# Designing a nanobody against HU

The target is the DNA-binding protein HU from Liquorilactobacillus: MAKERATKKDLVDIIAEQNGITKVEAEKQLDHVVEGITTVLSEHKDLSIRNFATFGVKFKKAHKRVSNLTGETVDVPDKYTVKAKFSKLLV

The starting nanobody is: QVQLVESGGGLVQAGGSLRLSCAASGFTYRIVQMYWYRQAPGKEREWVAAINSKGNRPRYADSVKGRFTISRDNAKNTVYLQMNSLKPEDTAVYYCNVLEQPGFFTFNSYWGQGTQVTVSA

Modelled complex:
């Protein structure tokens, strides 16, 4: 059996049904939570939501590299990325 | 072309004030944080202040709280640092640093060239 994928729309639909609210309001609530998470991480802070997930911010220093397509030097800026680890309690 | 243009540095006597500006241009994605750092001779670069995209969450290093104020003008995509009650130990090159968000959990960080602030006794 092929693995199904839930989308943002599917999550919004679930939130709306579970709480007896509109899909528009459910999406707004989801967007607020996501924005809050990204704000914390953009401040280079790790985030822990107990029994749910931890989000760790990772840093990679700026450097120069040679483009495989053009052969020219490209400046790669400092980059921050996030790794999420989810609680074993969720499954 | 990403550009960060810092200005407002100079020589000032202790107790004086300066206002630094950093104009950001050429960004493809939303700028989510803007920072001021400084580096004194022989020292490592240190964080001074930060402000979020909306301009409503300023943060400061303990050494400058109550004396410095960070703000931003989103129409001009410019961040400011109002420095009051300056001390000789505030002498440093001040750098603007900008955090751009191309993805949900990916952030690019860019630095300006710096502006010199010198506080004489």
């Amino acid at each position: 059996m092929a693995k199904e994928r839930a989308t943002k729309k599917d999550l919004v639909d679930i939130i709306a049904e579970q709480n007896g609210i509109t899909k528009v309001e459910a999406e707004k609530q989801l967007d607020h939570v996501v924005e809050g998470i990204t704000t914390v991480l953009s401040e280079h802070k790790d985030l822990s939501i107990r029994n749910f997930a931890t989000f760790g911010v990772k840093f990679k220093k700026a450097h120069k590299r040679v483009s495989n397509l053009t052969g020219e030097t490209v400046d790669v800026p400092d980059k921050y990325t996030v790794k999420a680890k989810f609680s074993k309690l969720l499954v | 072309q990403v550009q960060l243009v810092e200005s407002g540095g100079g020589l000032v006597q202790a107790g004086g004030s300066l206002r630094l500006s950093c104009a950001a241009s050429g960004f493809t994605y939303r700028i989510v944080q803007m920072y001021w750092y400084r580096q004194a001779p022989g020292k490592e670069r240190e964080w001074v202040a930060a402000i979020n995209s909306k301009g409503n969450r300023p943060r400061y290093a303990d050494s400058v709280k109550g004396r410095f104020t960070i703000s931003r003008d989103n129409a001009k995509n410019t961040v400011y640092l109002q420095m009051n009650s300056l001390k000789p130990e505030d002498t440093a090159v001040y750098y603007c640093n900008v955090l751009e968000q191309p993805g949900f959990f990916t952030f690019n960080s860019y630095w300006g060239q710096g502006t010199q602030v010198t506080v004489s006794a």

The site on HU spans a helix bearing Thr38, Leu41, Ser42 and Glu43, the following loop with His44 and Lys45, and a stretch from Pro77 to Val82 that runs into a strand. The nanobody's CDR3 pairs backbone to backbone with that stretch, while CDR1 and CDR2 face the helix end. Numbering is sequential along each chain, with no antibody scheme.

Every structure and binding outcome here comes from computation, not measurement. Each candidate carries mutations to the parent, the best nanobody so far.

## The loops facing the helix

Does a candidate with R59S, L99F and F104V bind more tightly than the parent? No, it is predicted to bind far less tightly. It has no reliable pose, so only the old contacts offer clues. In the parent, Arg59 forms a salt bridge with HU's Glu43, Leu99 rests on HU's Ser42 and Tyr80, and Phe104 meets HU's Val34. Losing the charge pair may matter, but the three effects cannot be separated.

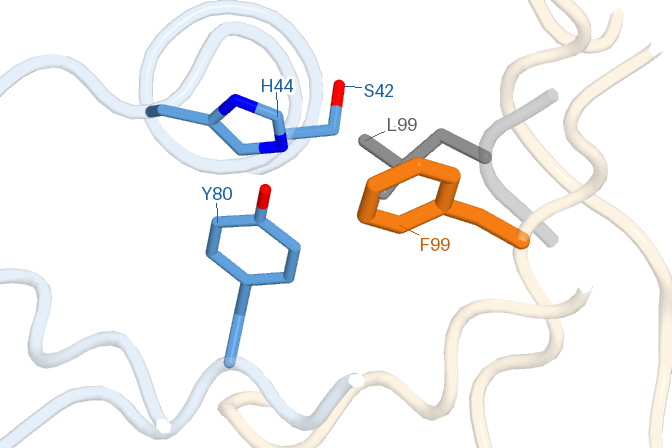
L99F near HU's Ser42, His44 and Tyr80, with the old side chain gray, the new one orange and target residues blue. Only one of the repeated predictions is pictured each time, with dashes for its possible hydrogen bonds; the text follows the consensus of the predictions, so the two can differ.

Is F107W, in CDR3, beneficial, detrimental or neutral? The prediction is beneficial. Phe107 lies against HU's Leu41, Ser42 and Tyr80 and shares a backbone hydrogen bond with Tyr80. Tryptophan keeps all this and also reaches Val82, so the larger ring probably fills the hydrophobic space between helix and strand better. This candidate becomes the parent.

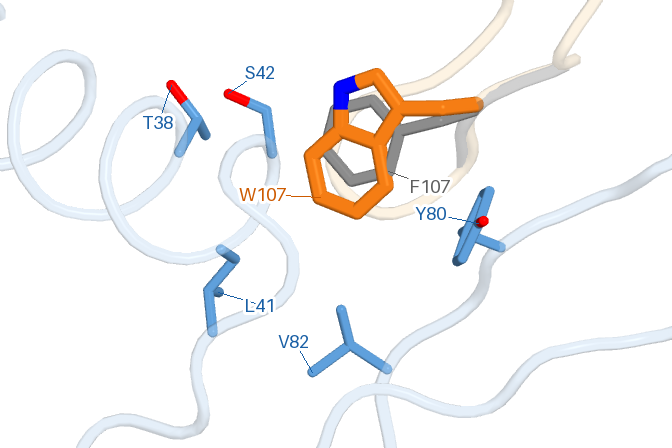
F107W among HU's Thr38, Leu41, Ser42, Tyr80 and Val82.

Would Q33R, Y35P and F104N together be a step backward? Yes, predicted binding worsens. In CDR1, Arg33 keeps glutamine's hydrogen bond to HU's Ser42 and adds a salt bridge to Glu43, but the nanobody's Arg57 loses its own bridge to that glutamate. Pro35 cannot make tyrosine's hydrogen bond to the Ser42 backbone, and Asn104 gives up packing on HU's Val34 and Thr38. The new charge pair seems too little to repay these losses.

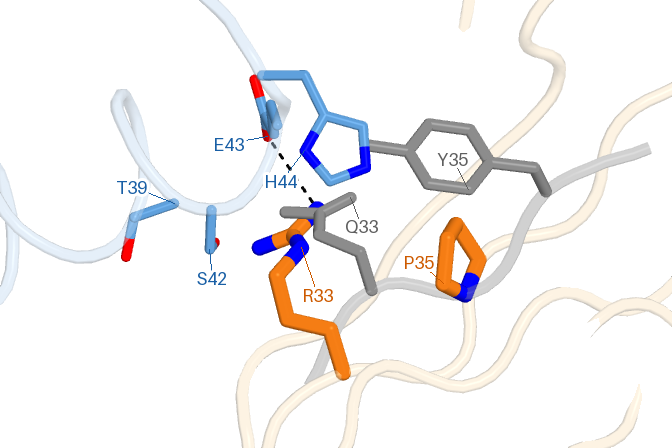
Q33R and Y35P beside HU's Thr39, Ser42, Glu43 and His44.

Is a candidate with R59H, Q101L, F104W and T106I likely to gain or lose affinity? It is expected to lose a great deal, and its placement is uncertain. Histidine, short and mostly uncharged, is an unlikely substitute in Arg59's bridge to HU's Glu43. The other mutations alter CDR3 where Gln101 grazes HU's Thr38, Phe104 covers Val34 and Thr38, and Thr106 meets Lys79. Any could contribute.

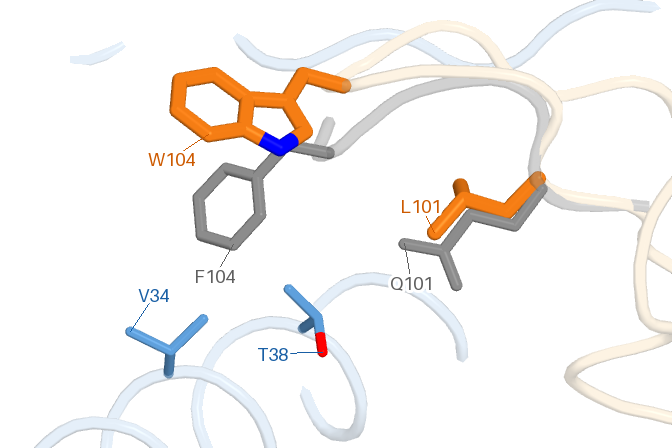
F104W and Q101L near HU's Val34 and Thr38, with the candidate laid onto the parent's pose.

## CDR3 along the strand

Do L99D, F105L, T106V and N108Y cost us anything in binding? No, the model predicts a gain. Asp99 trades leucine's packing for a hydrogen bond to HU's His44. Leu105 keeps HU's Leu41 and Val82, leaves Ile37 and Phe55, and picks up Thr38. Val106 shifts from HU's Lys79 to Thr81, while Tyr108 stays on Pro77 and packs against Lys79, where asparagine made a hydrogen bond.

The nanobody's Gln33 and Tyr35 lose their bonds to HU's Ser42, and Tyr35 settles against His44. The group may simply fit the strand and loop better, though no single mutation can take the credit. All four are carried into the new parent.

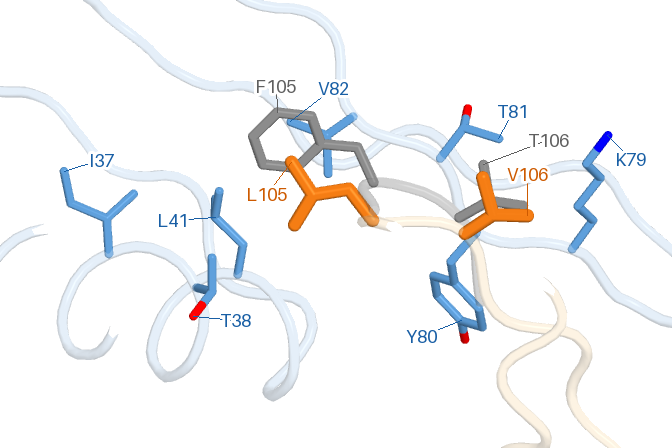
F105L and T106V with HU's Ile37, Thr38, Leu41, Lys79, Thr81 and Val82.

Does V106I make the nanobody bind more tightly than the parent? No, predicted binding is about as tight. Both side chains pack on HU's Thr81, and both branch at the beta carbon, which suits a strand. The extra carbon finds no new partner, and the parent keeps valine.

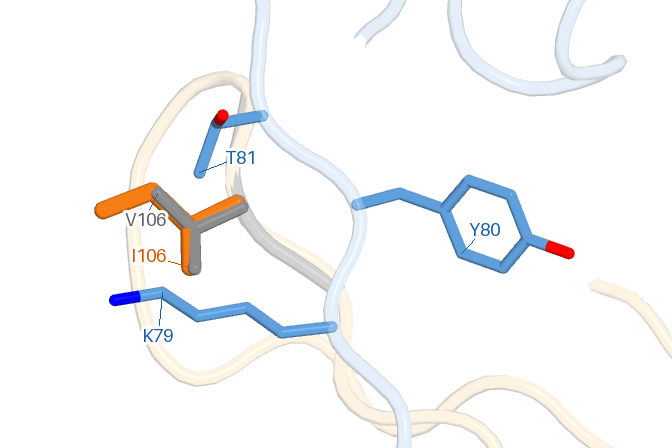
V106I beside HU's Lys79, Tyr80 and Thr81.

Which word fits Y35N, R57L, L105M and S109K together: beneficial, detrimental or neutral? Strongly detrimental, by prediction. Asn35 leaves HU's His44, and Leu57 forfeits the bridge to Glu43. Met105 holds HU's Val82 but loses Thr38 and Leu41. Lys109 reaches His44, while the nanobody's Asp99 loses its hydrogen bond there. The damage is too widespread to assign to one mutation.

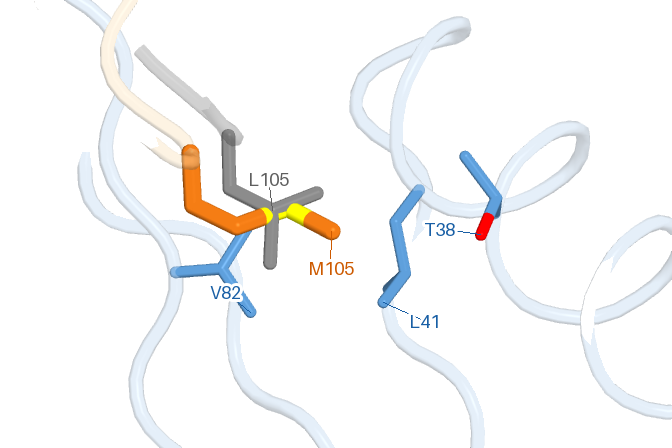
L105M near HU's Thr38, Leu41 and Val82.

Would L105V alone be a step backward? Yes, a large one in the model. Valine still touches HU's Val82 and even gains a backbone hydrogen bond to it, but no longer reaches Thr38 or Leu41. The neighbouring Val106 also comes off HU's Thr81. Position 105 apparently needs enough length to reach the helix, and hydrophobicity alone falls short.

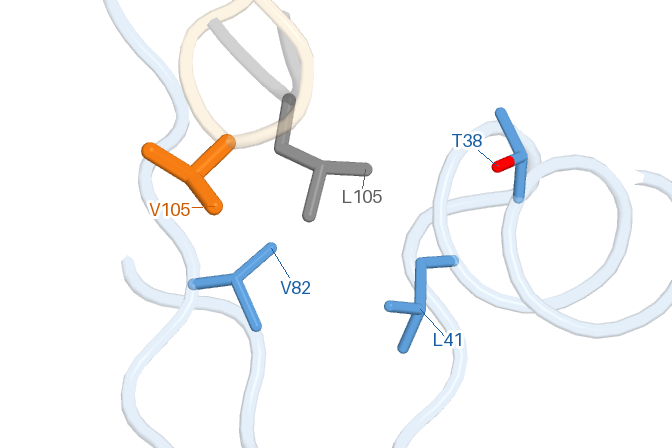
L105V with HU's Thr38, Leu41 and Val82.

Should W107R gain or lose affinity? It is predicted to lose heavily. Arginine retains the packing and backbone bond with HU's Tyr80 and adds a hydrogen bond to Ser42, but abandons Leu41 and Val82. The nanobody's Leu105 loses Leu41 too. A flexible, charged side chain probably covers this hydrophobic patch poorly, whatever polar bonds it makes.

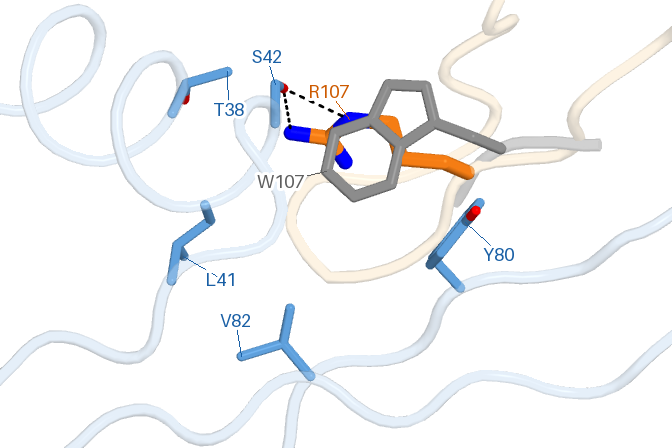
W107R among HU's Thr38, Leu41, Ser42, Tyr80 and Val82.

Does S109R cost any binding? Yes, a great deal is predicted to be lost. Like serine, arginine bonds to HU's Asp78 through the backbone and touches Tyr80, and it adds hydrogen bonds to His44 and Tyr80. However, the nanobody's Tyr35 stops packing on His44, and its framework Trp111 loses a hydrogen bond to Asp78. Crowding is plausible, but the contacts do not fully explain so large a drop.

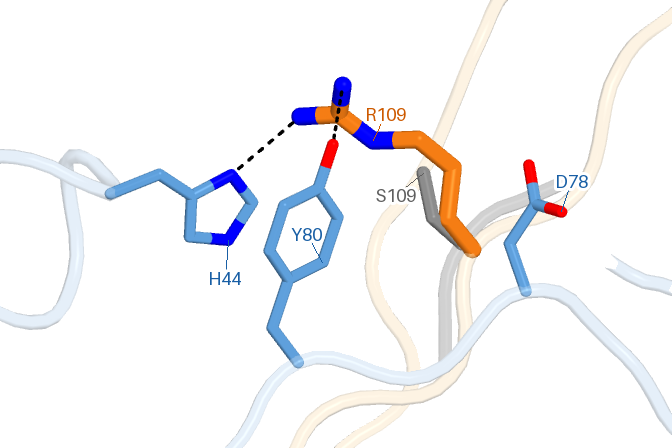
S109R beside HU's His44, Asp78 and Tyr80.

## The aromatic residues of CDR3 and their neighbours

Do V106R, W107N and Y108D give tighter binding than the parent? No, binding is predicted to be far weaker, with no trustworthy pose. In the parent these residues pack along HU from Pro77 to Val82, and Trp107 also reaches the helix. Making all three polar or charged probably removes much of the surface that holds CDR3 in place.

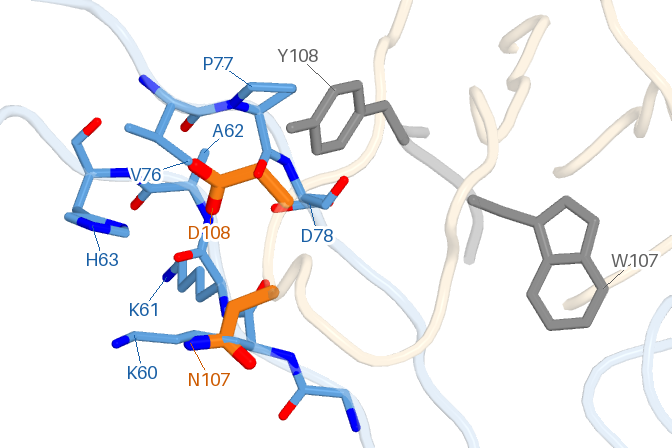
W107N and Y108D near HU's Lys61, His63, Pro77 and Asp78, with the candidate laid onto the parent's pose.

Is W107V best called beneficial, detrimental or neutral? It is computed to be severely detrimental, and the model cannot place the candidate with confidence. Valine is hydrophobic, but presumably far too small to span HU's Leu41, Ser42, Tyr80 and Val82 as tryptophan does.

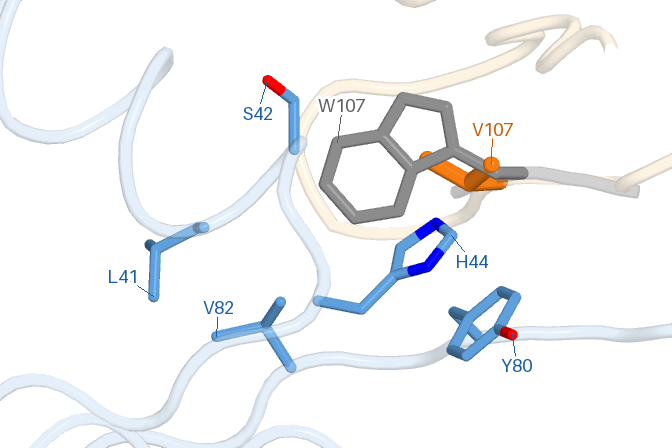
W107V near HU's Leu41, Ser42, His44, Tyr80 and Val82.

Would W107F, restoring the original residue, be a step backward? Yes, predicted binding worsens, though less than with arginine or valine. Phenylalanine keeps HU's Leu41, Ser42 and Tyr80 but misses Val82. Despite some new contacts nearby, the nanobody's Leu105 loses HU's Leu41 and its Val106 loses Thr81. The larger ring thus comes out ahead in two different backgrounds.

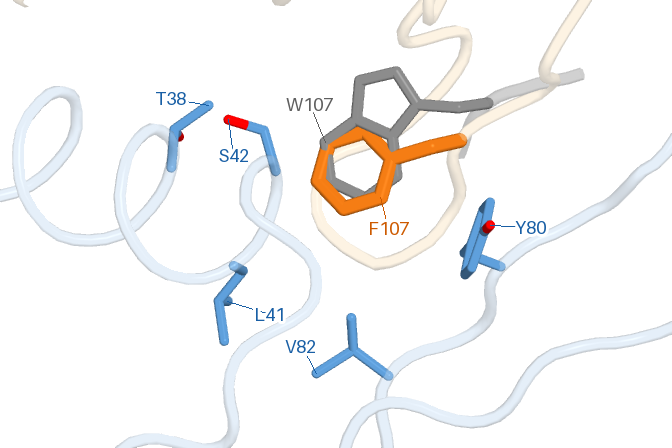
W107F among HU's Thr38, Leu41, Ser42, Tyr80 and Val82.

Are Q33S, D99N, Y108I and Y110V together likely to raise or lower affinity? They are expected to lower it sharply, and no dependable pose emerges. The parent's Gln33 only brushes HU, but Asp99 bonds to HU's His44, and Tyr108 and Tyr110 both rest on Pro77. Aromatic rings pack well against proline, so removing both is one possible cause.

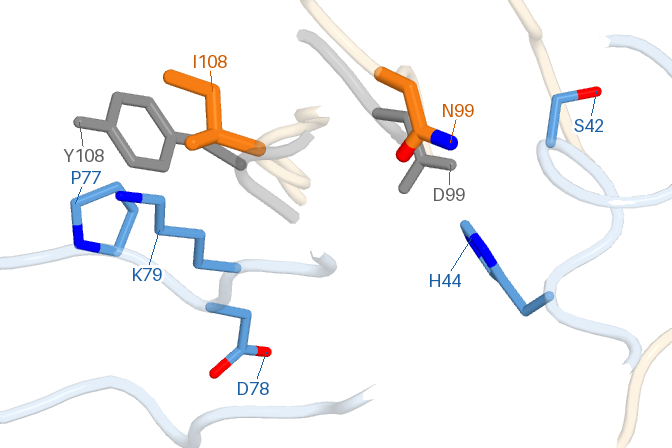
Y108I and D99N with HU's Ser42, His44, Pro77, Asp78 and Lys79.

Do L105Y, Y108T and S109K cost us binding? Yes, the predicted loss is large, and the pose is again uncertain. Tyr105 would bring a hydroxyl toward HU's hydrophobic Leu41 and Val82, Thr108 offers less surface to Pro77 and Lys79, and Lys109 puts a long, charged chain beside Tyr80. Ring size alone is a doubtful explanation at 105, since earlier parents carry phenylalanine there.

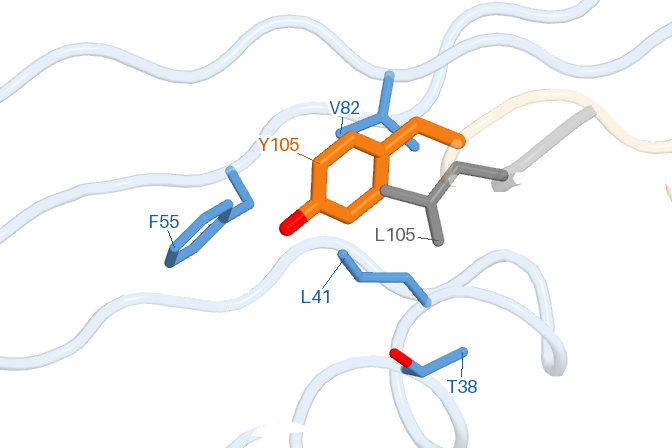
L105Y near HU's Thr38, Leu41, Phe55 and Val82.

## The edges of the interface

Does a candidate with Y35W, S53L and P58I bind more tightly than the parent? Yes, it is predicted to. Trp35 gives up tyrosine's hydrogen bond to HU's His44 but still packs against it, now with a broader ring. CDR2 positions 53 and 58 make no lasting contact before or after, although the nearby Arg57 gains packing on HU's Glu43. The nanobody's Trp111 loses its bond to HU's Asp78. The gain could come from the ring or from a reshaped CDR2, and all three mutations enter the new parent.

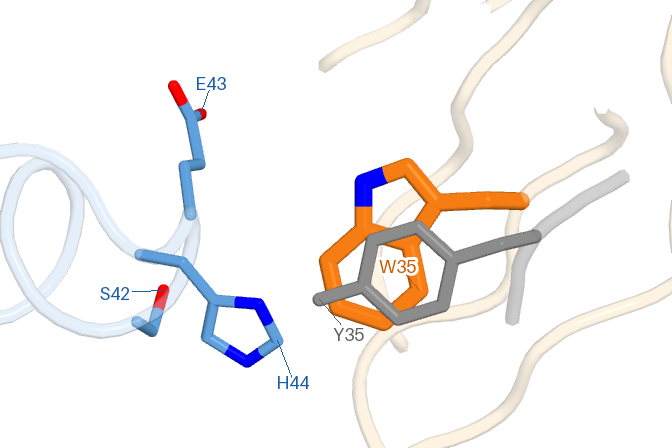
Y35W beside HU's Ser42, Glu43 and His44.

Are F104H, L105S, Y108V and S109H together beneficial, detrimental or neutral? The prediction is strongly detrimental. His104 leaves HU's Thr38, and Ser105 loses Thr38 and Leu41 while keeping Val82. Val108 and His109 preserve their predecessors' contacts, but the nanobody's Tyr110 comes off HU's Pro77. As with L105V, CDR3 stays paired with the strand while losing part of its hold on the helix, which may explain the drop.

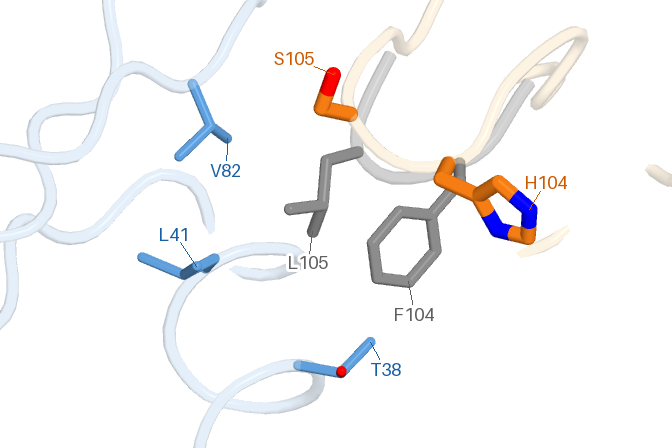
L105S and F104H near HU's Thr38, Leu41 and Val82.

## What this surface of HU wants

The best design carries Y35W, S53L, P58I, L99D, F105L, T106V, F107W and N108Y: QVQLVESGGGLVQAGGSLRLSCAASGFTYRIVQMWWYRQAPGKEREWVAAINLKGNRIRYADSVKGRFTISRDNAKNTVYLQMNSLKPEDTAVYYCNVDEQPGFLVWYSYWGQGTQVTVSA

It is predicted to bind far better than the starting nanobody, and its modelled interface is confident.

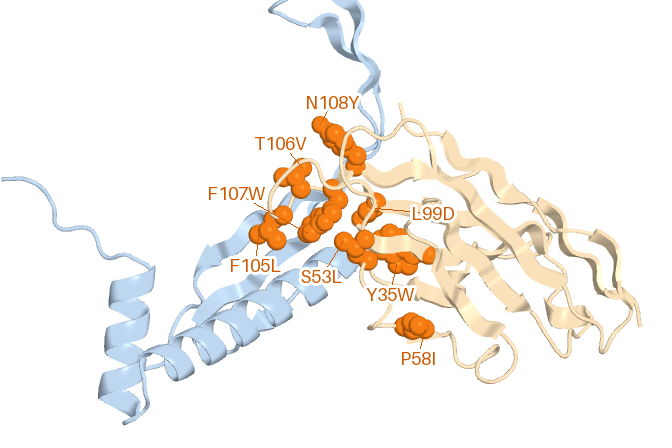
The final complex, with HU pale blue, the nanobody pale orange and side chains that differ from the start as orange spheres.

The predictions favor a CDR3 that pairs its backbone with HU's Asp78 and Tyr80 while reaching across to the helix. The clearest preferences are tryptophan at nanobody position 107, covering HU's Leu41, Ser42, Tyr80 and Val82, and a hydrophobic residue at 105 long enough to reach Leu41, such as leucine. Valine and isoleucine serve equally at 106, and small serine suits 109.

Other preferences rest on grouped mutations and are less certain. These are Phe104 against HU's Thr38, Tyr108 and Tyr110 on HU's Pro77, Trp35 and Asp99 at HU's His44, and Arg57 and Arg59 paired with HU's Glu43, despite the like charge of Lys45 nearby.

The predictions argue against shrinking the side chain at 107, shortening leucine at 105, placing arginine at 107 or 109, and giving up hydrophobic packing for an extra hydrogen bond.